# Reshaping a nanobody against a helical face of a RelE family toxin

The nanobody covered a largely helical surface, mixing charged, polar and hydrophobic side chains, on a type II toxin-antitoxin system RelE family toxin from Pyxidicoccus. All structures and effects on binding were computed, and none was tested by experiment.

Target sequence: MHPGRIFISQSAEFQLKRLPEDVRLHIETHLENLAAALEQGSPEQLLARLQREDDGFVANVGAALIFFSVDANLRALTVQRLVQVDVQQGGSSR

Starting nanobody: EVQLVESGGGLVQPGGSLRLSCAASGSTSGVSVTAWYRQAPGKGRELVAGIFRSGRTRYADSVKGRFTISRDNAKNTLYLQMNSLRPEDTAVYYCAFKEPSIDGRSWSSYWGQGTLVTVSS

Structure prediction before any mutation:
Amino acid sequence: MHPGRIFISQSAEFQLKRLPEDVRLHIETHLENLAAALEQGSPEQLLARLQREDDGFVANVGAALIFFSVDANLRALTVQRLVQVDVQQGGSSR
Amino acid sequence: EVQLVESGGGLVQPGGSLRLSCAASGSTSGVSVTAWYRQAPGKGRELVAGIFRSGRTRYADSVKGRFTISRDNAKNTLYLQMNSLRPEDTAVYYCAFKEPSIDGRSWSSYWGQGTLVTVSS
């Protein structure tokens, strides 16, 4: 059970399945963090910190851009589509 | 700063089991996901299993049904129960504790030094 509601469009589900497992882990981690923030805090304050794109929002999670929408009344987010990008991560121990 | 120490690796016959442990010291309050990775000779490091702060898990297809990830938050320790081991599971296994920035653009990943698992007759 996710802390909050995360919905994933059929297009985004297909895209997720084609990503490397590590990239998918990072994407899913960020989505769970957003959903938790949406559930536990003020939706308005969260939305003010998110980057807007067209009619929704975009998050850069390293190897991918996530395009999603938020329903503040339902405290839910819907992943609409993904775009894979090249990303450099830090070293193995920090 | 998080320090990680893996243990539990060794030599085991096909069909056997091993339980890996990853003990963390330091502050893990910003850690959102913890995971096991493995690296076989001549291959890149690959995700084996992850467990999110919520308790939800993700497994690589190659290990589903055979491996179980779990975490004891009181002991700050991550586990991997590996059953029905096969020669293809031979690798150095690393635990990772991952802390994303608030916007998700960058990640701090803390890694252990690894523990060797050899599955061979």
């Amino acid at each position: 059970m996710h802390p909050g509601r995360i919905f994933i469009s059929q297009s985004a589900e297909f895209q997720l399945k084609r990503l490397p497992e590590d990239v998918r882990l990072h994407i899913e981690t960020h989505l769970e963090n957003l959903a938790a923030a949406l559930e536990q805090g003020s939706p308005e304050q969260l939305l003010a910190r998110l980057q807007r794109e067209d009619d929704g929002f975009v998050a850069n999670v390293g190897a991918a851009l996530i395009f999603f929408s938020v329903d503040a009344n339902l405290r839910a987010l819907t992943v609409q589509r993904l775009v894979q990008v090249d990303v450099q991560q830090g070293g193995s121990s920090r | 700063e998080v320090q990680l120490v893996e243990s539990g690796g060794g030599l085991v016959q096909p069909g056997g089991s091993l339980r890996l442990s990853c003990a963390a010291s330091g502050s893990t309050s910003g850690v959102s996901v913890t995971a096991w990775y493995r690296q076989a000779p001549g291959k890149g490091r690959e995700l084996v299993a992850g467990i999110f702060r919520s308790g939800r898990t993700r497994y690589a297809d190659s290990v589903k049904g055979r491996f179980t990830i779990s975490r004891d938050n009181a002991k700050n320790t991550l586990y991997l129960q590996m059953n029905s081991l096969r020669p293809e599971d031979t690798a150095v296994y690393y635990c990772a504790f991952k802390e994303p920035s608030i916007d998700g653009r960058s990640w701090s990943s803390y890694w252990g030094q690894g523990t060797l698992v050899t599955v061979s007759s």

Residues are numbered sequentially along each chain, without an antibody numbering scheme. Each round modified the running best, initially the starting nanobody.

## Round 1: D103->N + S109->L

In the binder's CDR3, D103 grazed target H30 and N60, and S109 grazed target R94. When both were substituted, predicted affinity fell sharply. No reliable pose emerged, leaving the cause unclear.

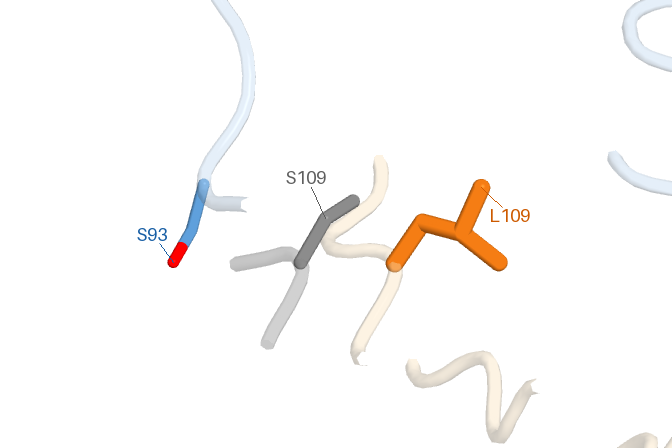
S109->L near target S93, with the old side chain gray, the new one orange and target residues blue. Throughout, dashed lines are the polar contacts of just the one model drawn; the description keeps to bonds found in a majority of the models.

## Round 2: F52->W + S54->T + R58->H

In CDR2, F52 lay against target L25, E28, T29 and E32, S54 hydrogen-bonded to target E32, and R58 formed salt bridges with target E21 and E28. With these three substitutions, the modelled complex seemed far more loosely bound. Its geometry was uncertain, although crowding by the larger tryptophan was one possible cause.

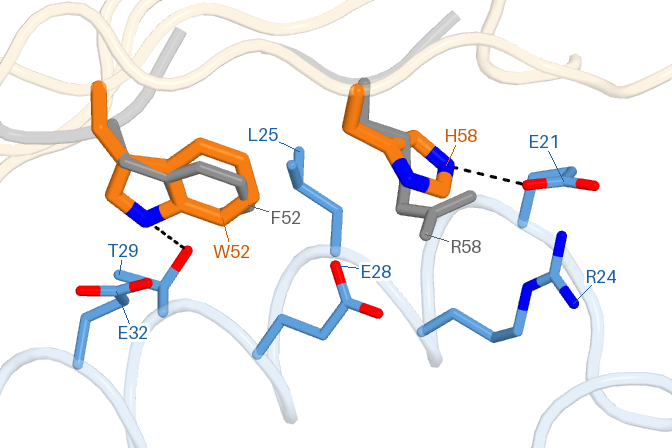
F52->W + R58->H beside target E21, L25, E28 and E32.

## Round 3: G50->M + S54->V

G50 of CDR2 lightly touched target L25, while S54 bonded to target E32. Much weaker binding was computed for this pair, and the binder could not be placed reliably. Valine lacks serine's hydroxyl and methionine needs more room than glycine, so either may have hurt.

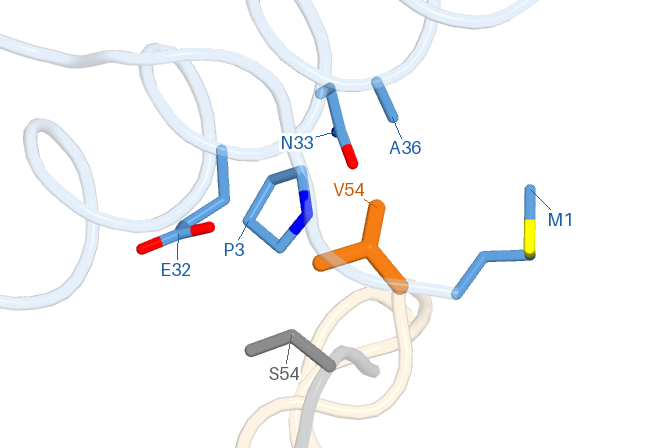
S54->V near target P3, E32 and N33.

## Round 4: S32->I + R56->K + Y110->F

S32 of CDR1 hydrogen-bonded to target N33, R56 of CDR2 rested on target H2, and Y110 of CDR3 had no steady partner. Predicted binding worsened greatly, with no dependable pose. Isoleucine cannot reproduce the serine's side-chain bond, which perhaps contributed.

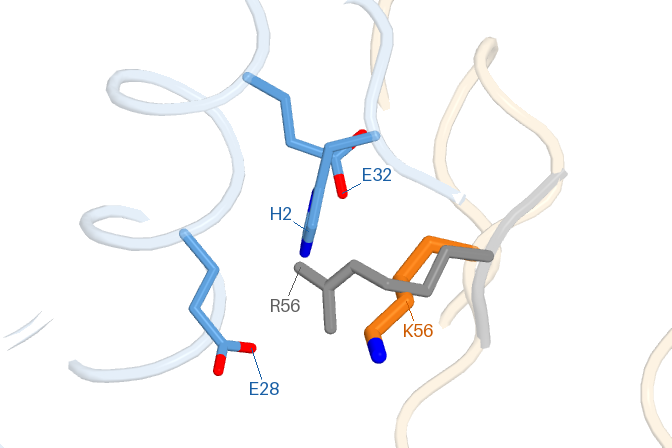
R56->K, superposed on the earlier pose, near target H2, E28 and E32.

## Round 5: P100->D + D103->T

Both CDR3 residues made only glancing contacts, P100 with target N33 and D103 with target H30 and N60. The double mutant was predicted to bind more avidly than the running best, and replaced it.

D100 hydrogen-bonded to target H26, H30 and N33, while T103 remained loosely engaged. The backbone of binder S101 gained a bond to target H30, although binder K98 left target H26 and binder R105 lost its backbone bond to target N60. A carboxylate plausibly suited this row of polar side chains on successive helical turns, but neither substitution was tested alone.

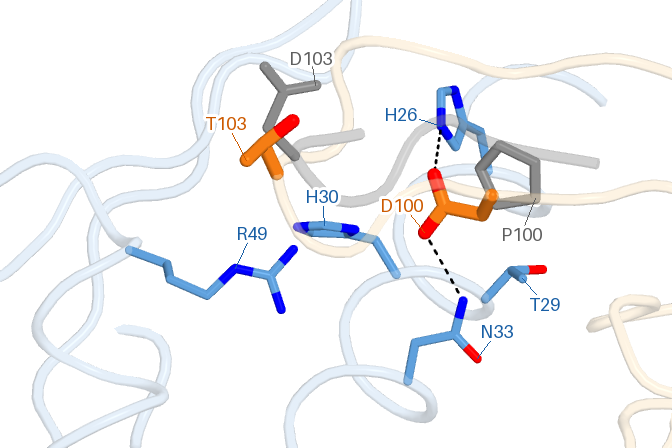
P100->D + D103->T beside target H26, H30, N33 and R49.

## Round 6: F52->L + R53->I + I102->V

Binder F52 covered target L25, E28, T29 and E32, its neighbour R53 brushed target N33, and I102 of CDR3 packed against target L34, L46 and R49. These substitutions were expected to make binding much weaker. L52 no longer packed against target T29, V102 traded its packing for a backbone bond to target H30, and I53 made little contact. Binder D100 also lost its bond to target H26. Removing the aromatic ring may have left the helix less well covered.

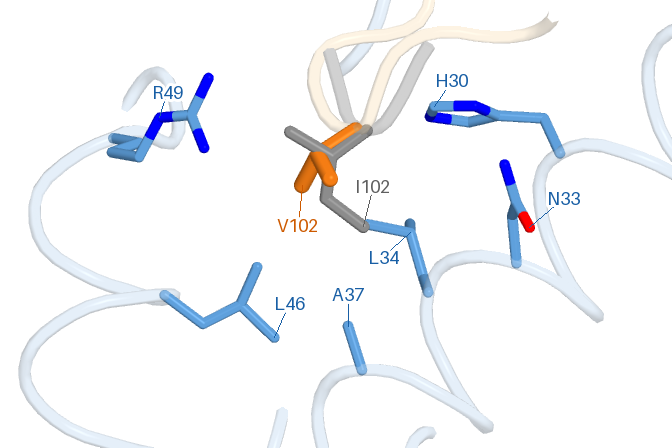
I102->V near target H30, L34, L46 and R49.

## Round 7: I102->V + W107->Y

In CDR3, I102 reached target L34, L46 and R49, and W107 lay on target H26 and T29. With both made smaller, predicted affinity rose, and the pair was carried forward. V102 retained only target L34, and Y107 only target H26, so the contacts did not explain the gain. Valine's acceptance here suggested that the CDR2 substitutions had been the problem in round 6.

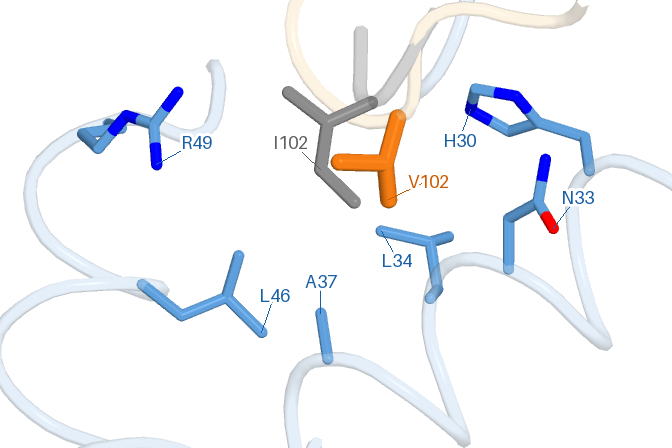
I102->V beside target N33, L34, L46 and R49.

## Round 8: R58->L + Y107->W

Binder R58 paired with target E21 and E28 but sat near the like-charged target R24, while Y107 rested on target H26. With these substitutions, the modelled complex seemed more loosely bound. The binder adopted a different pose, with L58 on target D22 and H26, and W107 against target I6, I8, E28, L31 and E32. The lost salt bridges may have helped orient this design.

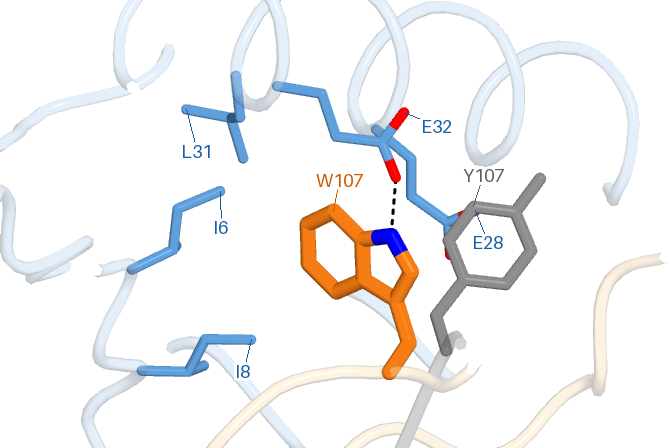
Y107->W, with the earlier binder superposed, near target I6, I8, L31 and E32.

## Round 9: S101->V + V102->N

In CDR3, S101 skimmed target H30 and V102 packed against target L34. Far weaker binding was computed for the pair, without a trustworthy pose. Polar asparagine was possibly a poor partner for the target's leucine.

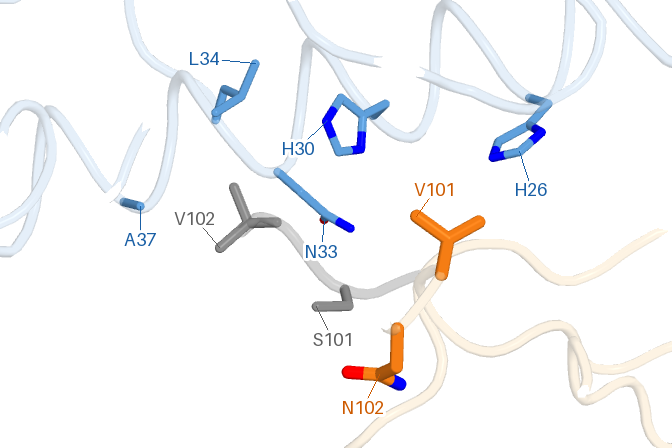
S101->V + V102->N, superposed on the earlier pose, near target H30, N33 and L34.

## Round 10: D100->G + S101->T

Binder D100 hydrogen-bonded to target H26, H30 and N33, whereas S101 only grazed target H30. Predicted binding worsened. G100 kept just a backbone bond to target N33, T101 made one to target H30, and binder V102 slipped off target L34. Losing the aspartate's network was a likely cause, perhaps compounded by glycine's flexibility.

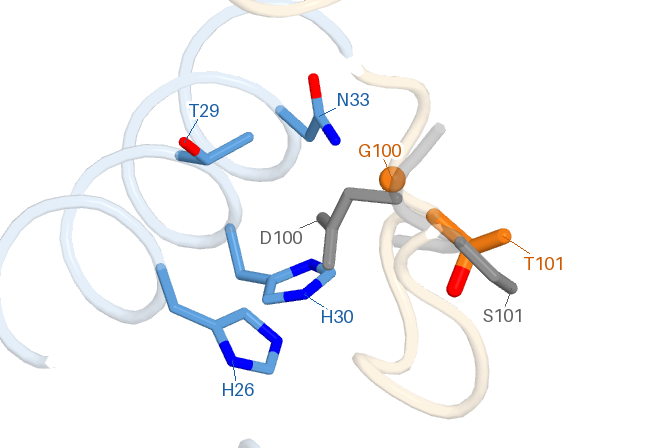
D100->G + S101->T beside target H26, T29, H30 and N33.

## Round 11: Y59->F + Y107->L

Y59 of CDR2 brushed target E21, and Y107 lay against target H26. The mutant was predicted to bind far less avidly than the running best. F59 had no steady contact, yet L107 packed against target H26 and T29, so local contacts explained little. Binder V33 and V102 lost their packing on target L25 and L34 respectively, suggesting a wider disturbance.

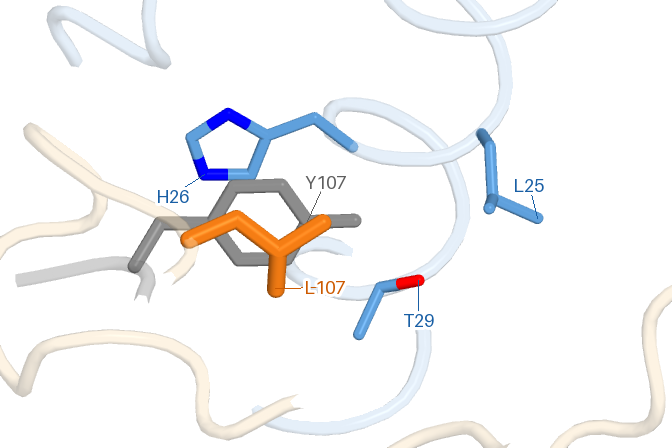
Y107->L near target L25, H26 and T29.

## Round 12: G104->N + Y107->S

G104 of CDR3 just reached target H30, while Y107 covered target H26. There was reason to expect much weaker binding from this pair. Neither new residue held a steady contact. Serine was probably too short to replace the ring, and losing glycine may also have strained the loop.

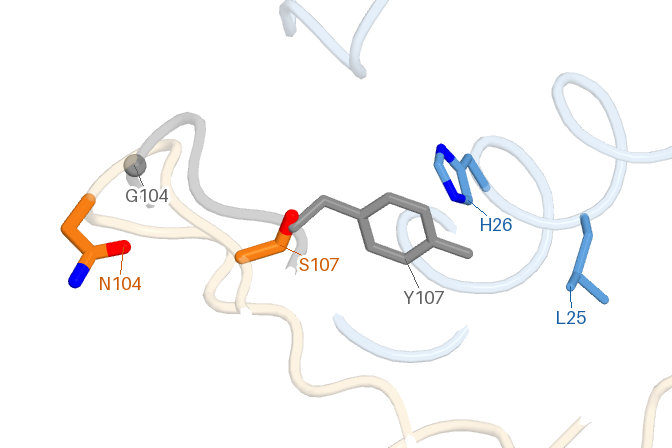
G104->N + Y107->S near target L25 and H26.

## Round 13: R58->L + R105->N + Y107->W

Binder R58 bridged target E21 and E28 beside target R24, R105 of CDR3 now lacked a steady partner, and Y107 touched target H26. With all three substituted, predicted affinity rose, giving a new running best.

L58 packed against target R24, W107 covered target H26 and T29, and N105 grazed target N60. Framework D61 gained a backbone bond to target E21. Only R105->N separated this design from that of round 8, so it made the difference in this background, although its faint contact did not reveal why.

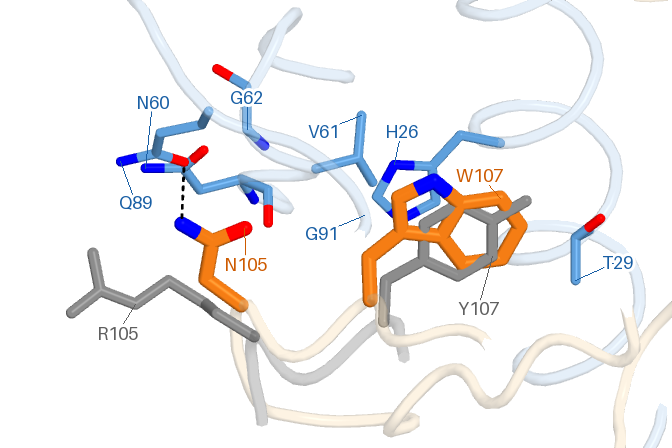
R105->N + Y107->W near target H26, T29 and N60.

## Round 14: F52->A + L58->R + N105->P

Binder F52 spanned target L25, E28, T29 and E32, L58 leaned on target R24, and N105 skimmed target N60. With these substitutions, the modelled complex seemed much more loosely bound. A52 scarcely reached target L25 and T29, and P105 stayed marginal. R58 recovered its salt bridges, which apparently could not offset the lost aromatic packing or any strain from proline.

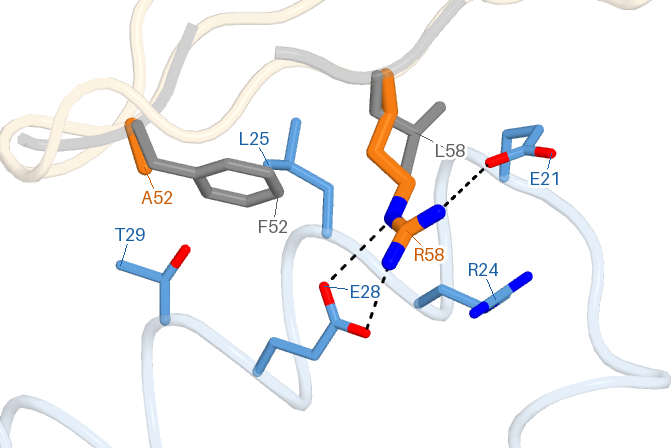
F52->A + L58->R, with the earlier binder superposed, near target E21, R24, L25 and E28.

## Round 15: F52->N + R56->M + K98->V

Alongside the helix-covering F52, binder R56 now touched target P3 and formed salt bridges with target E28 and E32. K98 of CDR3 rested on target L25. Far weaker binding was computed for the triple substitution. N52 hydrogen-bonded to target T29 but no longer covered target E28 or E32, M56 moved onto target L25, and V98 grazed target H26. Lost packing and charge pairing probably both mattered.

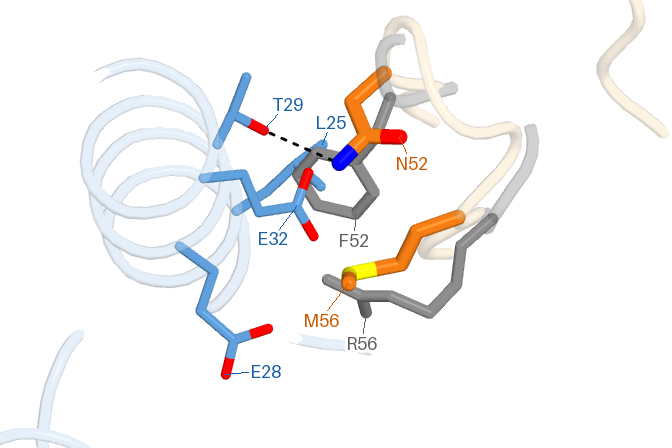
F52->N + R56->M, with the earlier binder superposed, near target L25, E28, T29 and E32.

## Round 16: S54->K + L58->K

Binder S54 sat against target P3 and hydrogen-bonded to target E32, while L58 contacted target R24. Predicted binding worsened substantially. K54 merely brushed target A36, and K58 paired with target E21 and E28 but brought positive charge near target R24. Lysine was plausibly too long for the serine's niche, and repulsion may have added to the cost.

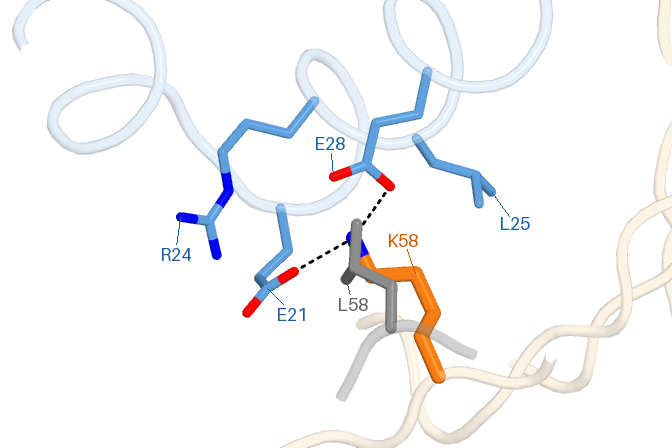
L58->K beside target E21, R24, L25 and E28.

## The resulting design and the target's preferences

The best design came from round 13 and was predicted to bind far better than the starting nanobody. It carried R58->L + P100->D + I102->V + D103->T + R105->N, with position 107 restored to tryptophan.

Final sequence: EVQLVESGGGLVQPGGSLRLSCAASGSTSGVSVTAWYRQAPGKGRELVAGIFRSGRTLYADSVKGRFTISRDNAKNTLYLQMNSLRPEDTAVYYCAFKEDSVTGNSWSSYWGQGTLVTVSS

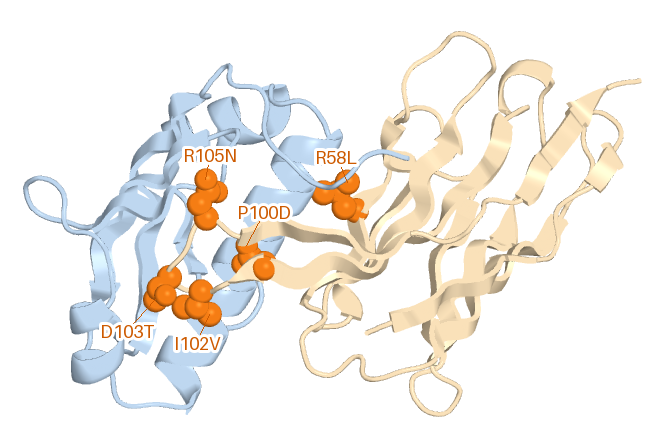
The final complex, with the target pale blue, the binder pale orange and side chains that differ from the start as orange spheres.

The predictions favored aromatic cover of the target helix, with phenylalanine at binder position 52 over target L25, E28, T29 and E32, and tryptophan or tyrosine at 107 against target H26. In CDR3 they also favored aspartate at 100, facing target H26, H30 and N33, and an aliphatic residue at 102 against target L34. In CDR2 they favored a small hydrogen-bonding serine at 54 and arginine at 56, facing target E32. Leucine at 58 was favored only alongside asparagine at 105. Binder S32, V33, Y37 and L47 completed the interface unchanged.

Because substitutions came in groups, these preferences remain largely inferences. The predictions disfavored designs that replaced binder F52 or S54, removed the aspartate at 100 or the ring at 107, or made position 102 polar, and extra salt bridges from position 58 did not rescue the designs that gained them.